The surface this binder covers runs along an exposed strand of a NUDIX domain-containing protein from Bacteroidales, and spreads over the neighboring loops toward the target's last helix. The binder is an 82-residue minibinder.

Target sequence: MEPLVVKICEGWLQSGEHRLVAIMARYRGGWIWVMNRNRSTWELPGGHIETGEEPDETASRELFEETGALDFSMVPLFDYTIQQGSARSDCRMFYAAVTKLGALPQSEIQKIGMFDSPPDELTYEGVQLQLFEAALGYVSES

Starting binder sequence: QEIRPAEIQRNSDGDIAALIVSTDGEIDVDGDPDEVSSNRPPNVDDDDVPDRFDLFVEAVGDISAEELRRFLIRLAKLLFER

At the start, the binder's second strand pairs with target residues Q110 to D116. Its first helix and the preceding loop meet target Y27, R28 and L101, while its second helix lies across target G29 to W31 and D116. All structures here are computed, and each effect on binding is a model's judgment of the interface, not a measurement. Each step edits the best design so far, called the parent sequence, and edited positions always belong to the binder.

## Step 1: R4→Q and D46→P

Q: What happens when two loop charges are removed by R4→Q and D46→P?

A: The design ranks about the same, so neither edit is kept. Position 4 has no lasting target contact either way. Proline replaces an acid near the like-charged target D71 and keeps the backbone hydrogen bond to target K100, but easing that repulsion brings no evident gain.

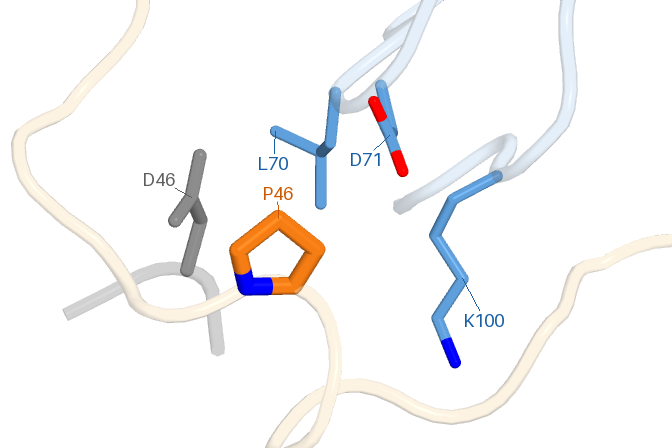
D46→P beside target L70, D71 and K100, with the old side chain gray, the new one orange and target residues blue. Dashes in these pictures mark polar contacts in a single prediction; the text follows the consensus of the predictions, so the two can differ.

## Step 2: S22→D

Q: How does an acid on the second strand, S22→D, fare?

A: It ranks level with the parent sequence and is dropped. Serine only grazes target Q110 and K111. Aspartate rests against K111 but forms no salt bridge, which may be why the opposite charges earn nothing.

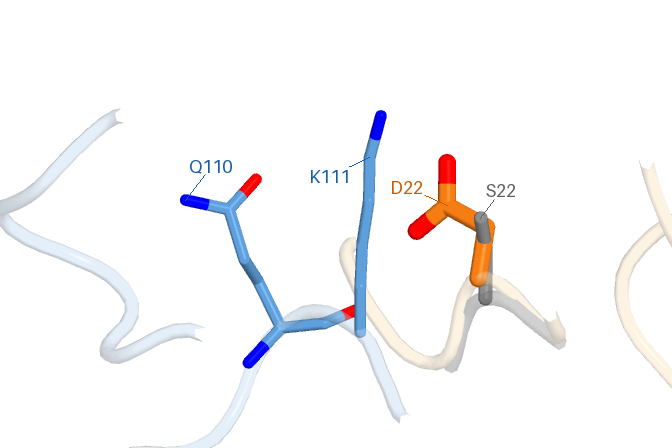
S22→D beside target Q110 and K111.

## Step 3: L19→I and L75→A

Q: What follows from L19→I in the second strand together with L75→A in the second helix?

A: This is a far better predicted binder, and both edits carry forward. I19 keeps the backbone pairing with target M114. L75 lies against target G29, G30 and D116; alanine retains D116, and the backbone hydrogen bond moves from target R26 to W31. Binder F71 now reaches target M114, F115 and D116, although binder E7 loses its salt bridge to target K111. The smaller residue may let the helix settle closer, but neither edit is tested alone.

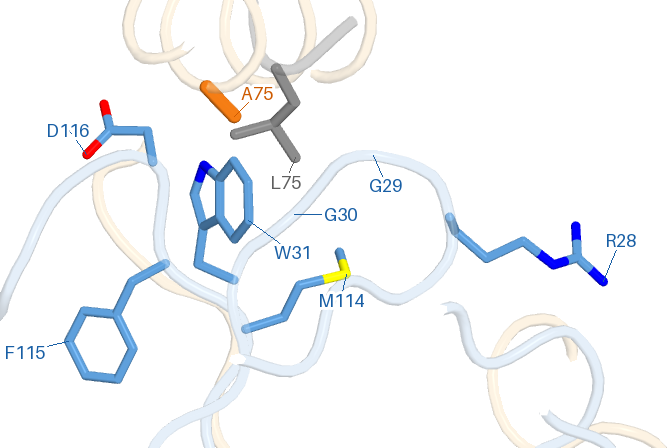
L75→A among target R28 to W31 and M114 to D116.

## Step 4: R52→W

Q: Does a large aromatic in the first helix, R52→W, matter?

A: The ranking hardly moves, and arginine stays. Both residues touch target L101 and share a backbone hydrogen bond with it, though tryptophan gives up target G102. This position seems to work mainly through its backbone.

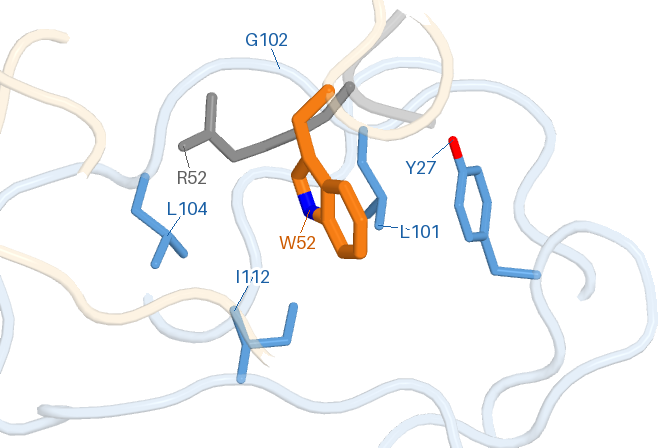
R52→W near target Y27, L101, G102 and L104.

## Step 5: A18→I

Q: What does a bigger hydrophobic residue on the second strand, A18→I, do?

A: It ranks far lower and is discarded. Alanine's methyl group sits against target F115, whereas the isoleucine variant cannot be placed reliably on the target. A branched side chain probably lacks room here and pushes the paired strands apart.

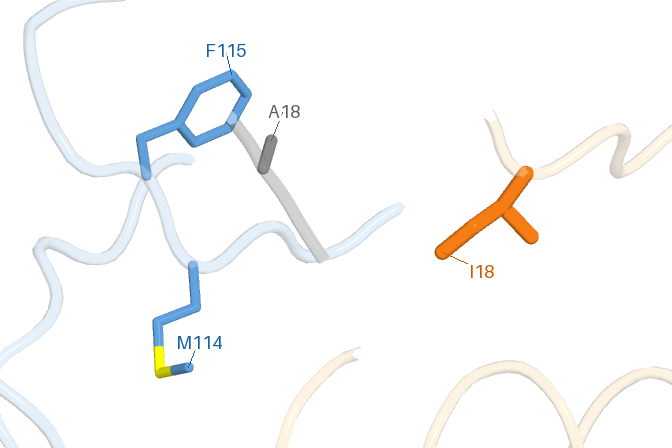
A18→I, laid onto the parent sequence's pose, beside target M114 and F115.

## Step 6: T23→A and D46→P

Q: Where do the loop edits T23→A and D46→P leave the design?

A: Its rank is essentially unchanged, and the parent sequence stands. Alanine loses threonine's hydrogen bonds to the backbone of target I109 and Q110, and its contact with I112. It still touches target L104 and Q110 and pairs with the Q110 backbone, while P46 keeps the bond to target K100. The threonine hydroxyl looks dispensable in this combination.

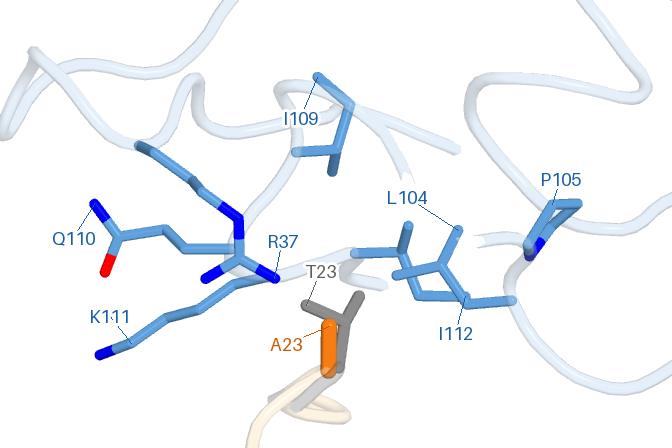
T23→A near target L104, I109, Q110 and I112.

## Step 7: I16→M and R82→V

Q: What comes of I16→M in a loop and R82→V at the binder's end?

A: The pair ranks about the same and is set aside. Either residue at 16 merely brushes target D116. Valine gives up arginine's salt bridge to target E133, keeps L136 and adds G137, so the new packing may offset the lost charge pair.

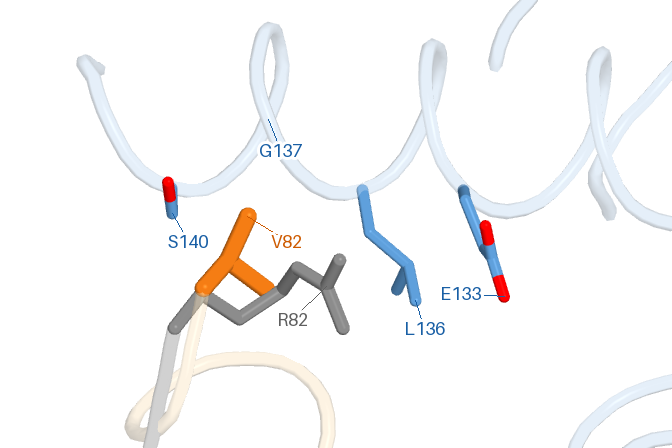
R82→V beside target E133, L136 and G137.

## Step 8: L79→S and R82→Y

Q: How about L79→S in the second helix, along with R82→Y?

A: The result is a far poorer predicted binder, and neither edit survives. In the parent sequence, L79 nestles among target W31, L136 and V139, and R82 pairs with target E133. The variant has no dependable placement. Small, polar serine would cover that hydrophobic patch badly, but tyrosine may share the blame.

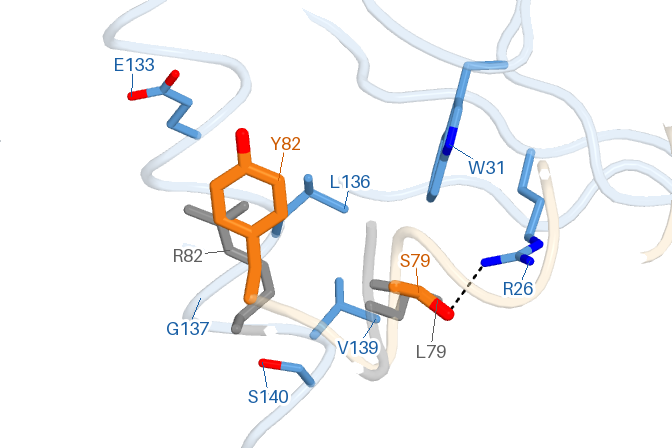
L79→S and R82→Y near target W31, E133, L136 and V139.

## Step 9: L79→M

Q: What does L79→M do on its own?

A: It ranks lower, so leucine stays. Methionine keeps target W31 and V139 and adds contact with R26 and a backbone hydrogen bond to S140, but it loses L136. Leucine's branched shape may fill this patch better than a flexible, unbranched chain.

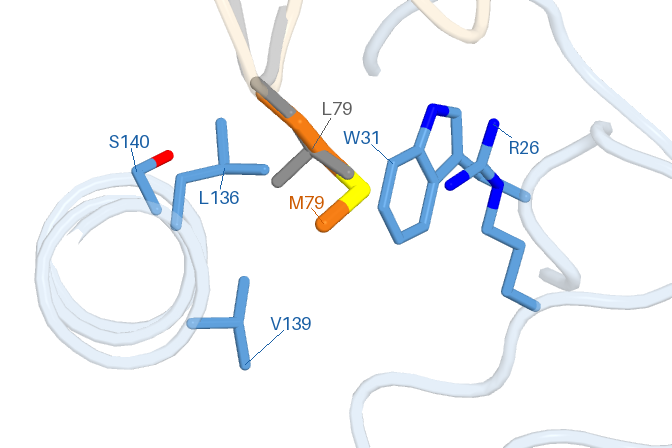
L79→M among target R26, W31, L136, V139 and S140.

## Step 10: L72→M

Q: And the same exchange earlier in that helix, L72→M?

A: This one ties with the parent sequence and is not kept. Its contact shifts from target G29 to R28, and binder F71 picks up target G30. Trading one packing contact for another appears to make little difference on this loop.

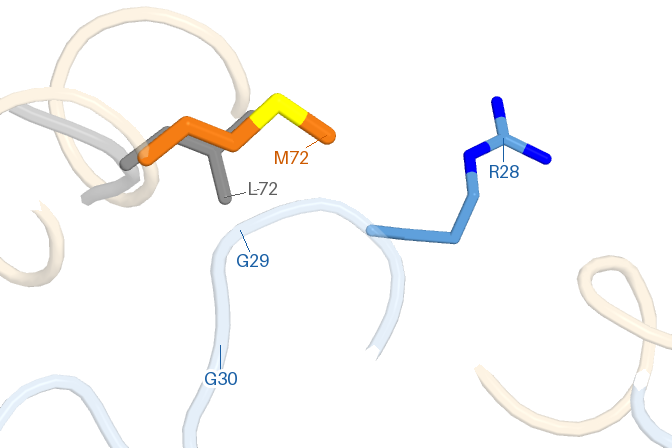
L72→M beside target R28, G29 and G30.

## Step 11: A18→K and T23→I

Q: What is the effect of A18→K on the second strand with T23→I just beyond it?

A: The design ranks far lower, and both edits are dropped. The model finds no trustworthy arrangement, so there are no new contacts to read. Lysine brings length and charge to where alanine meets target F115, which fits the crowding suspected in step 5. However, I23 also removes the hydroxyl that bonds to target I109 and Q110, and the effects cannot be separated.

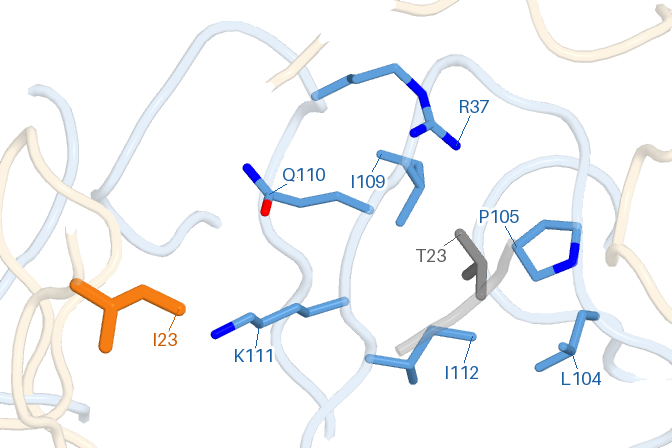
T23→I, laid onto the parent sequence's pose, near target L104, I109 and Q110.

## Step 12: V21→F and A75→L

Q: Suppose V21→F on the second strand comes with the reversal A75→L?

A: That gives a poorer predicted binder, and the parent sequence stands. F21 keeps valine's backbone pairing and adds packing against target L101 and I112. L75 resumes its old contacts with target R26, G29 and G30, while binder F71 loses target M114 and F115. This mirrors step 3 and suggests, without proving, that leucine displaces the helix.

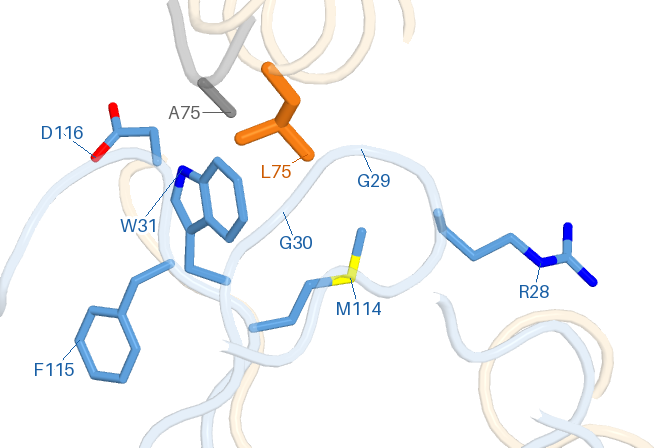
A75→L among target R28 to W31 and M114 to D116.

## Step 13: L72→R

Q: How does a positive charge in the second helix, L72→R, fare?

A: It ranks higher and joins the parent sequence. Where leucine leans on target G29, arginine hydrogen-bonds to the backbone of target R28. Binder I19 also gains packing with target M114, and binder F71 with target G30. Because the G30 contact appeared without benefit in step 10, the hydrogen bond is a likelier explanation: a long donor suits a loop's exposed backbone.

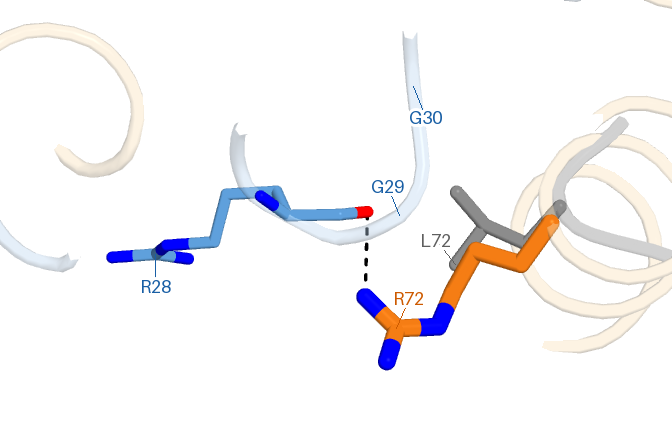
L72→R beside target R28, G29 and G30.

## Step 14: L79→Y

Q: What happens with an aromatic residue in the second helix, L79→Y?

A: The variant ranks far lower and is rejected. Tyrosine hydrogen-bonds to target R26 and Y95 and still meets W31 and V139, but like methionine it loses L136. Added hydrogen bonds apparently cannot make up for a poorer hydrophobic fit.

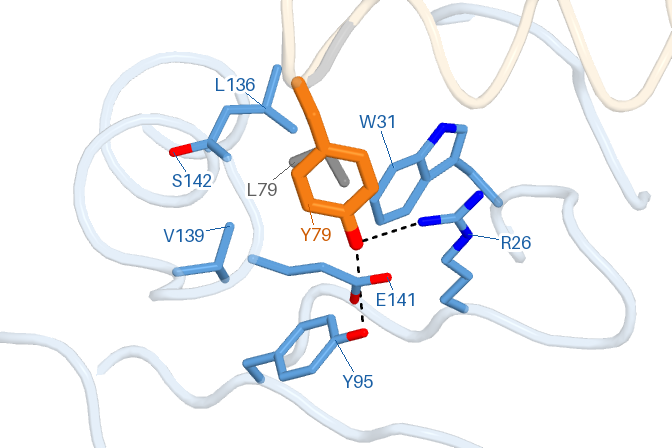
L79→Y among target R26, W31, Y95, L136 and V139.

## Step 15: S22→D

Q: What does S22→D do in the current parent sequence?

A: Again the rank holds steady, and serine stays. Both side chains only skim target Q110 and K111, so this strand position seems to contribute little. A new contact between binder R40 and target F64 brings no visible benefit.

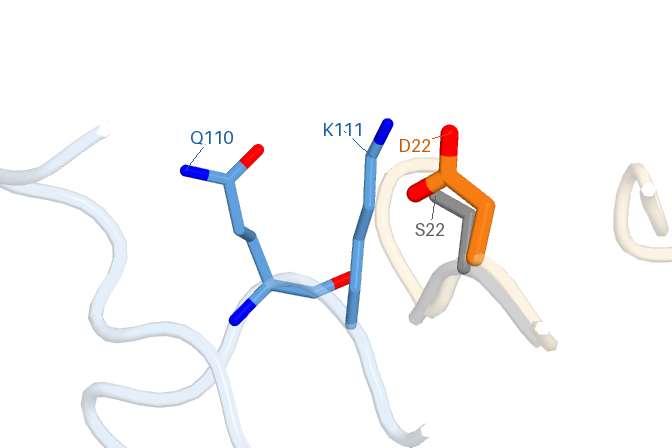
S22→D next to target Q110 and K111.

## Step 16: A18→I and V21→I

Q: How does the second strand respond to A18→I with V21→I?

A: This is a far poorer predicted binder, and neither edit is kept. The parent sequence sets A18 against target F115 and pairs V21 with target I112, but the variant's position is uncertain. A18→I behaved this way alone, so it could explain the result, and we learn little about I21.

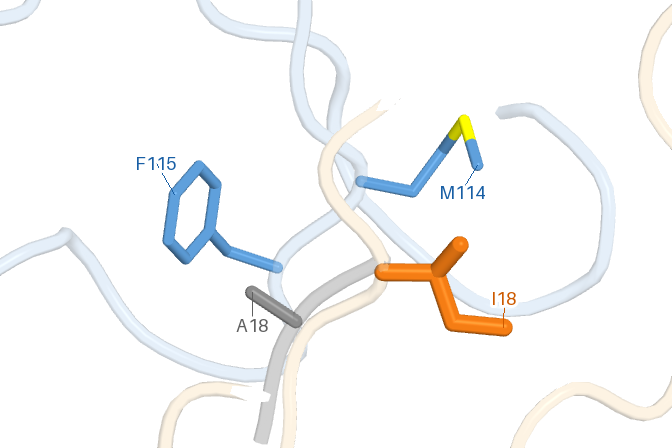
A18→I beside target M114 and F115.

## Step 17: V21→F

Q: What does V21→F do by itself?

A: It ranks higher and is carried forward. The backbone pairing with target I112 persists, and the ring adds packing against target I112 and M114, plausibly covering hydrophobic surface that valine cannot reach. This points to A75→L as the trouble in step 12, although the parent sequence has since gained R72.

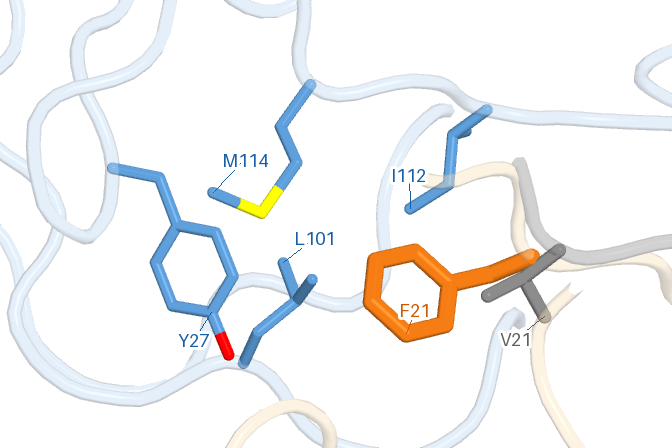
V21→F among target Y27, L101, I112 and M114.

## Step 18: L79→R

Q: What follows from a long, charged residue in the second helix, L79→R?

A: The design ranks lower, and leucine remains. Arginine leaves target W31, L136 and V139 and only grazes S140. Binder L78 shifts from target W31 toward S117 and P118, and binder R82 loses target E133 and L136. A charge seems unsuited to this hydrophobic patch, and the end of the helix rearranges.

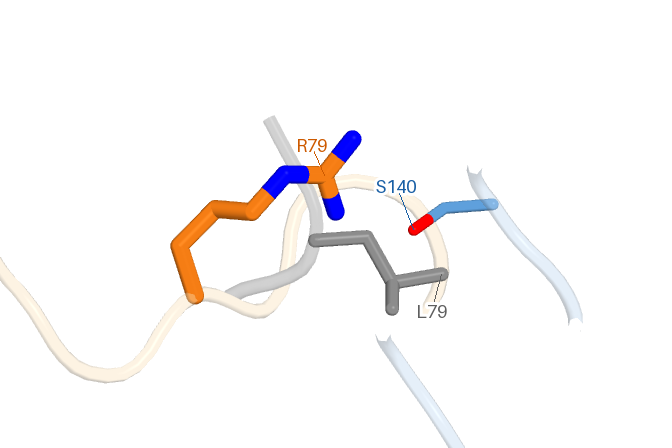
L79→R near target S140, with the old binder laid onto the new pose.

## What this target wants

The best design is the one from step 17. It carries L19→I, V21→F, L72→R and L75→A, ranks far higher than the start, and has a confidently predicted interface.

Final binder sequence: QEIRPAEIQRNSDGDIAAIIFSTDGEIDVDGDPDEVSSNRPPNVDDDDVPDRFDLFVEAVGDISAEELRRFRIRAAKLLFER

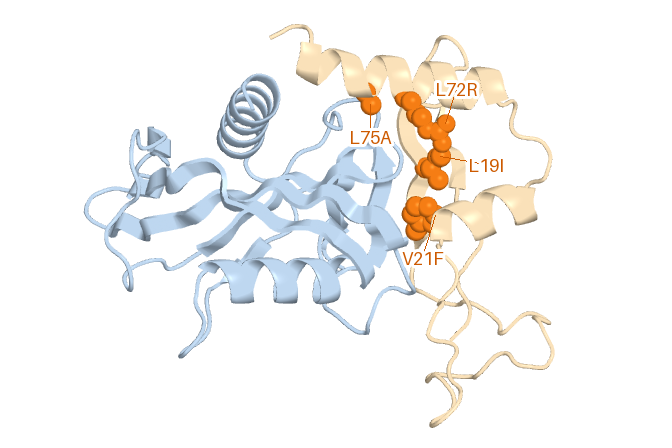
The whole final complex, with the target pale blue, the binder pale orange and side chains that differ from the start as orange spheres.

The predictions favor a binder whose residues 17, 19, 21 and 23 pair backbone to backbone with target D116, M114, I112 and Q110. Along that stretch they favor a small alanine at 18 against target F115, and phenylalanine at 21 over target I112 and M114.

In the second helix, they favor arginine at 72 to reach the backbone of target R28, and leucine at 79 among target W31, L136 and V139. Alanine at 75, tested only alongside I19, goes with binder F71 lying across target M114 and F115. Binder D51, F53 and R74 hold contacts with target Y27, R28 and D116 at both start and finish, though no edit tests them.

The predictions argue against bulk at 18, against flexible, aromatic or charged replacements at 79, and probably against leucine at 75. The edits tried at 4, 16, 22, 46 and 52 make little difference.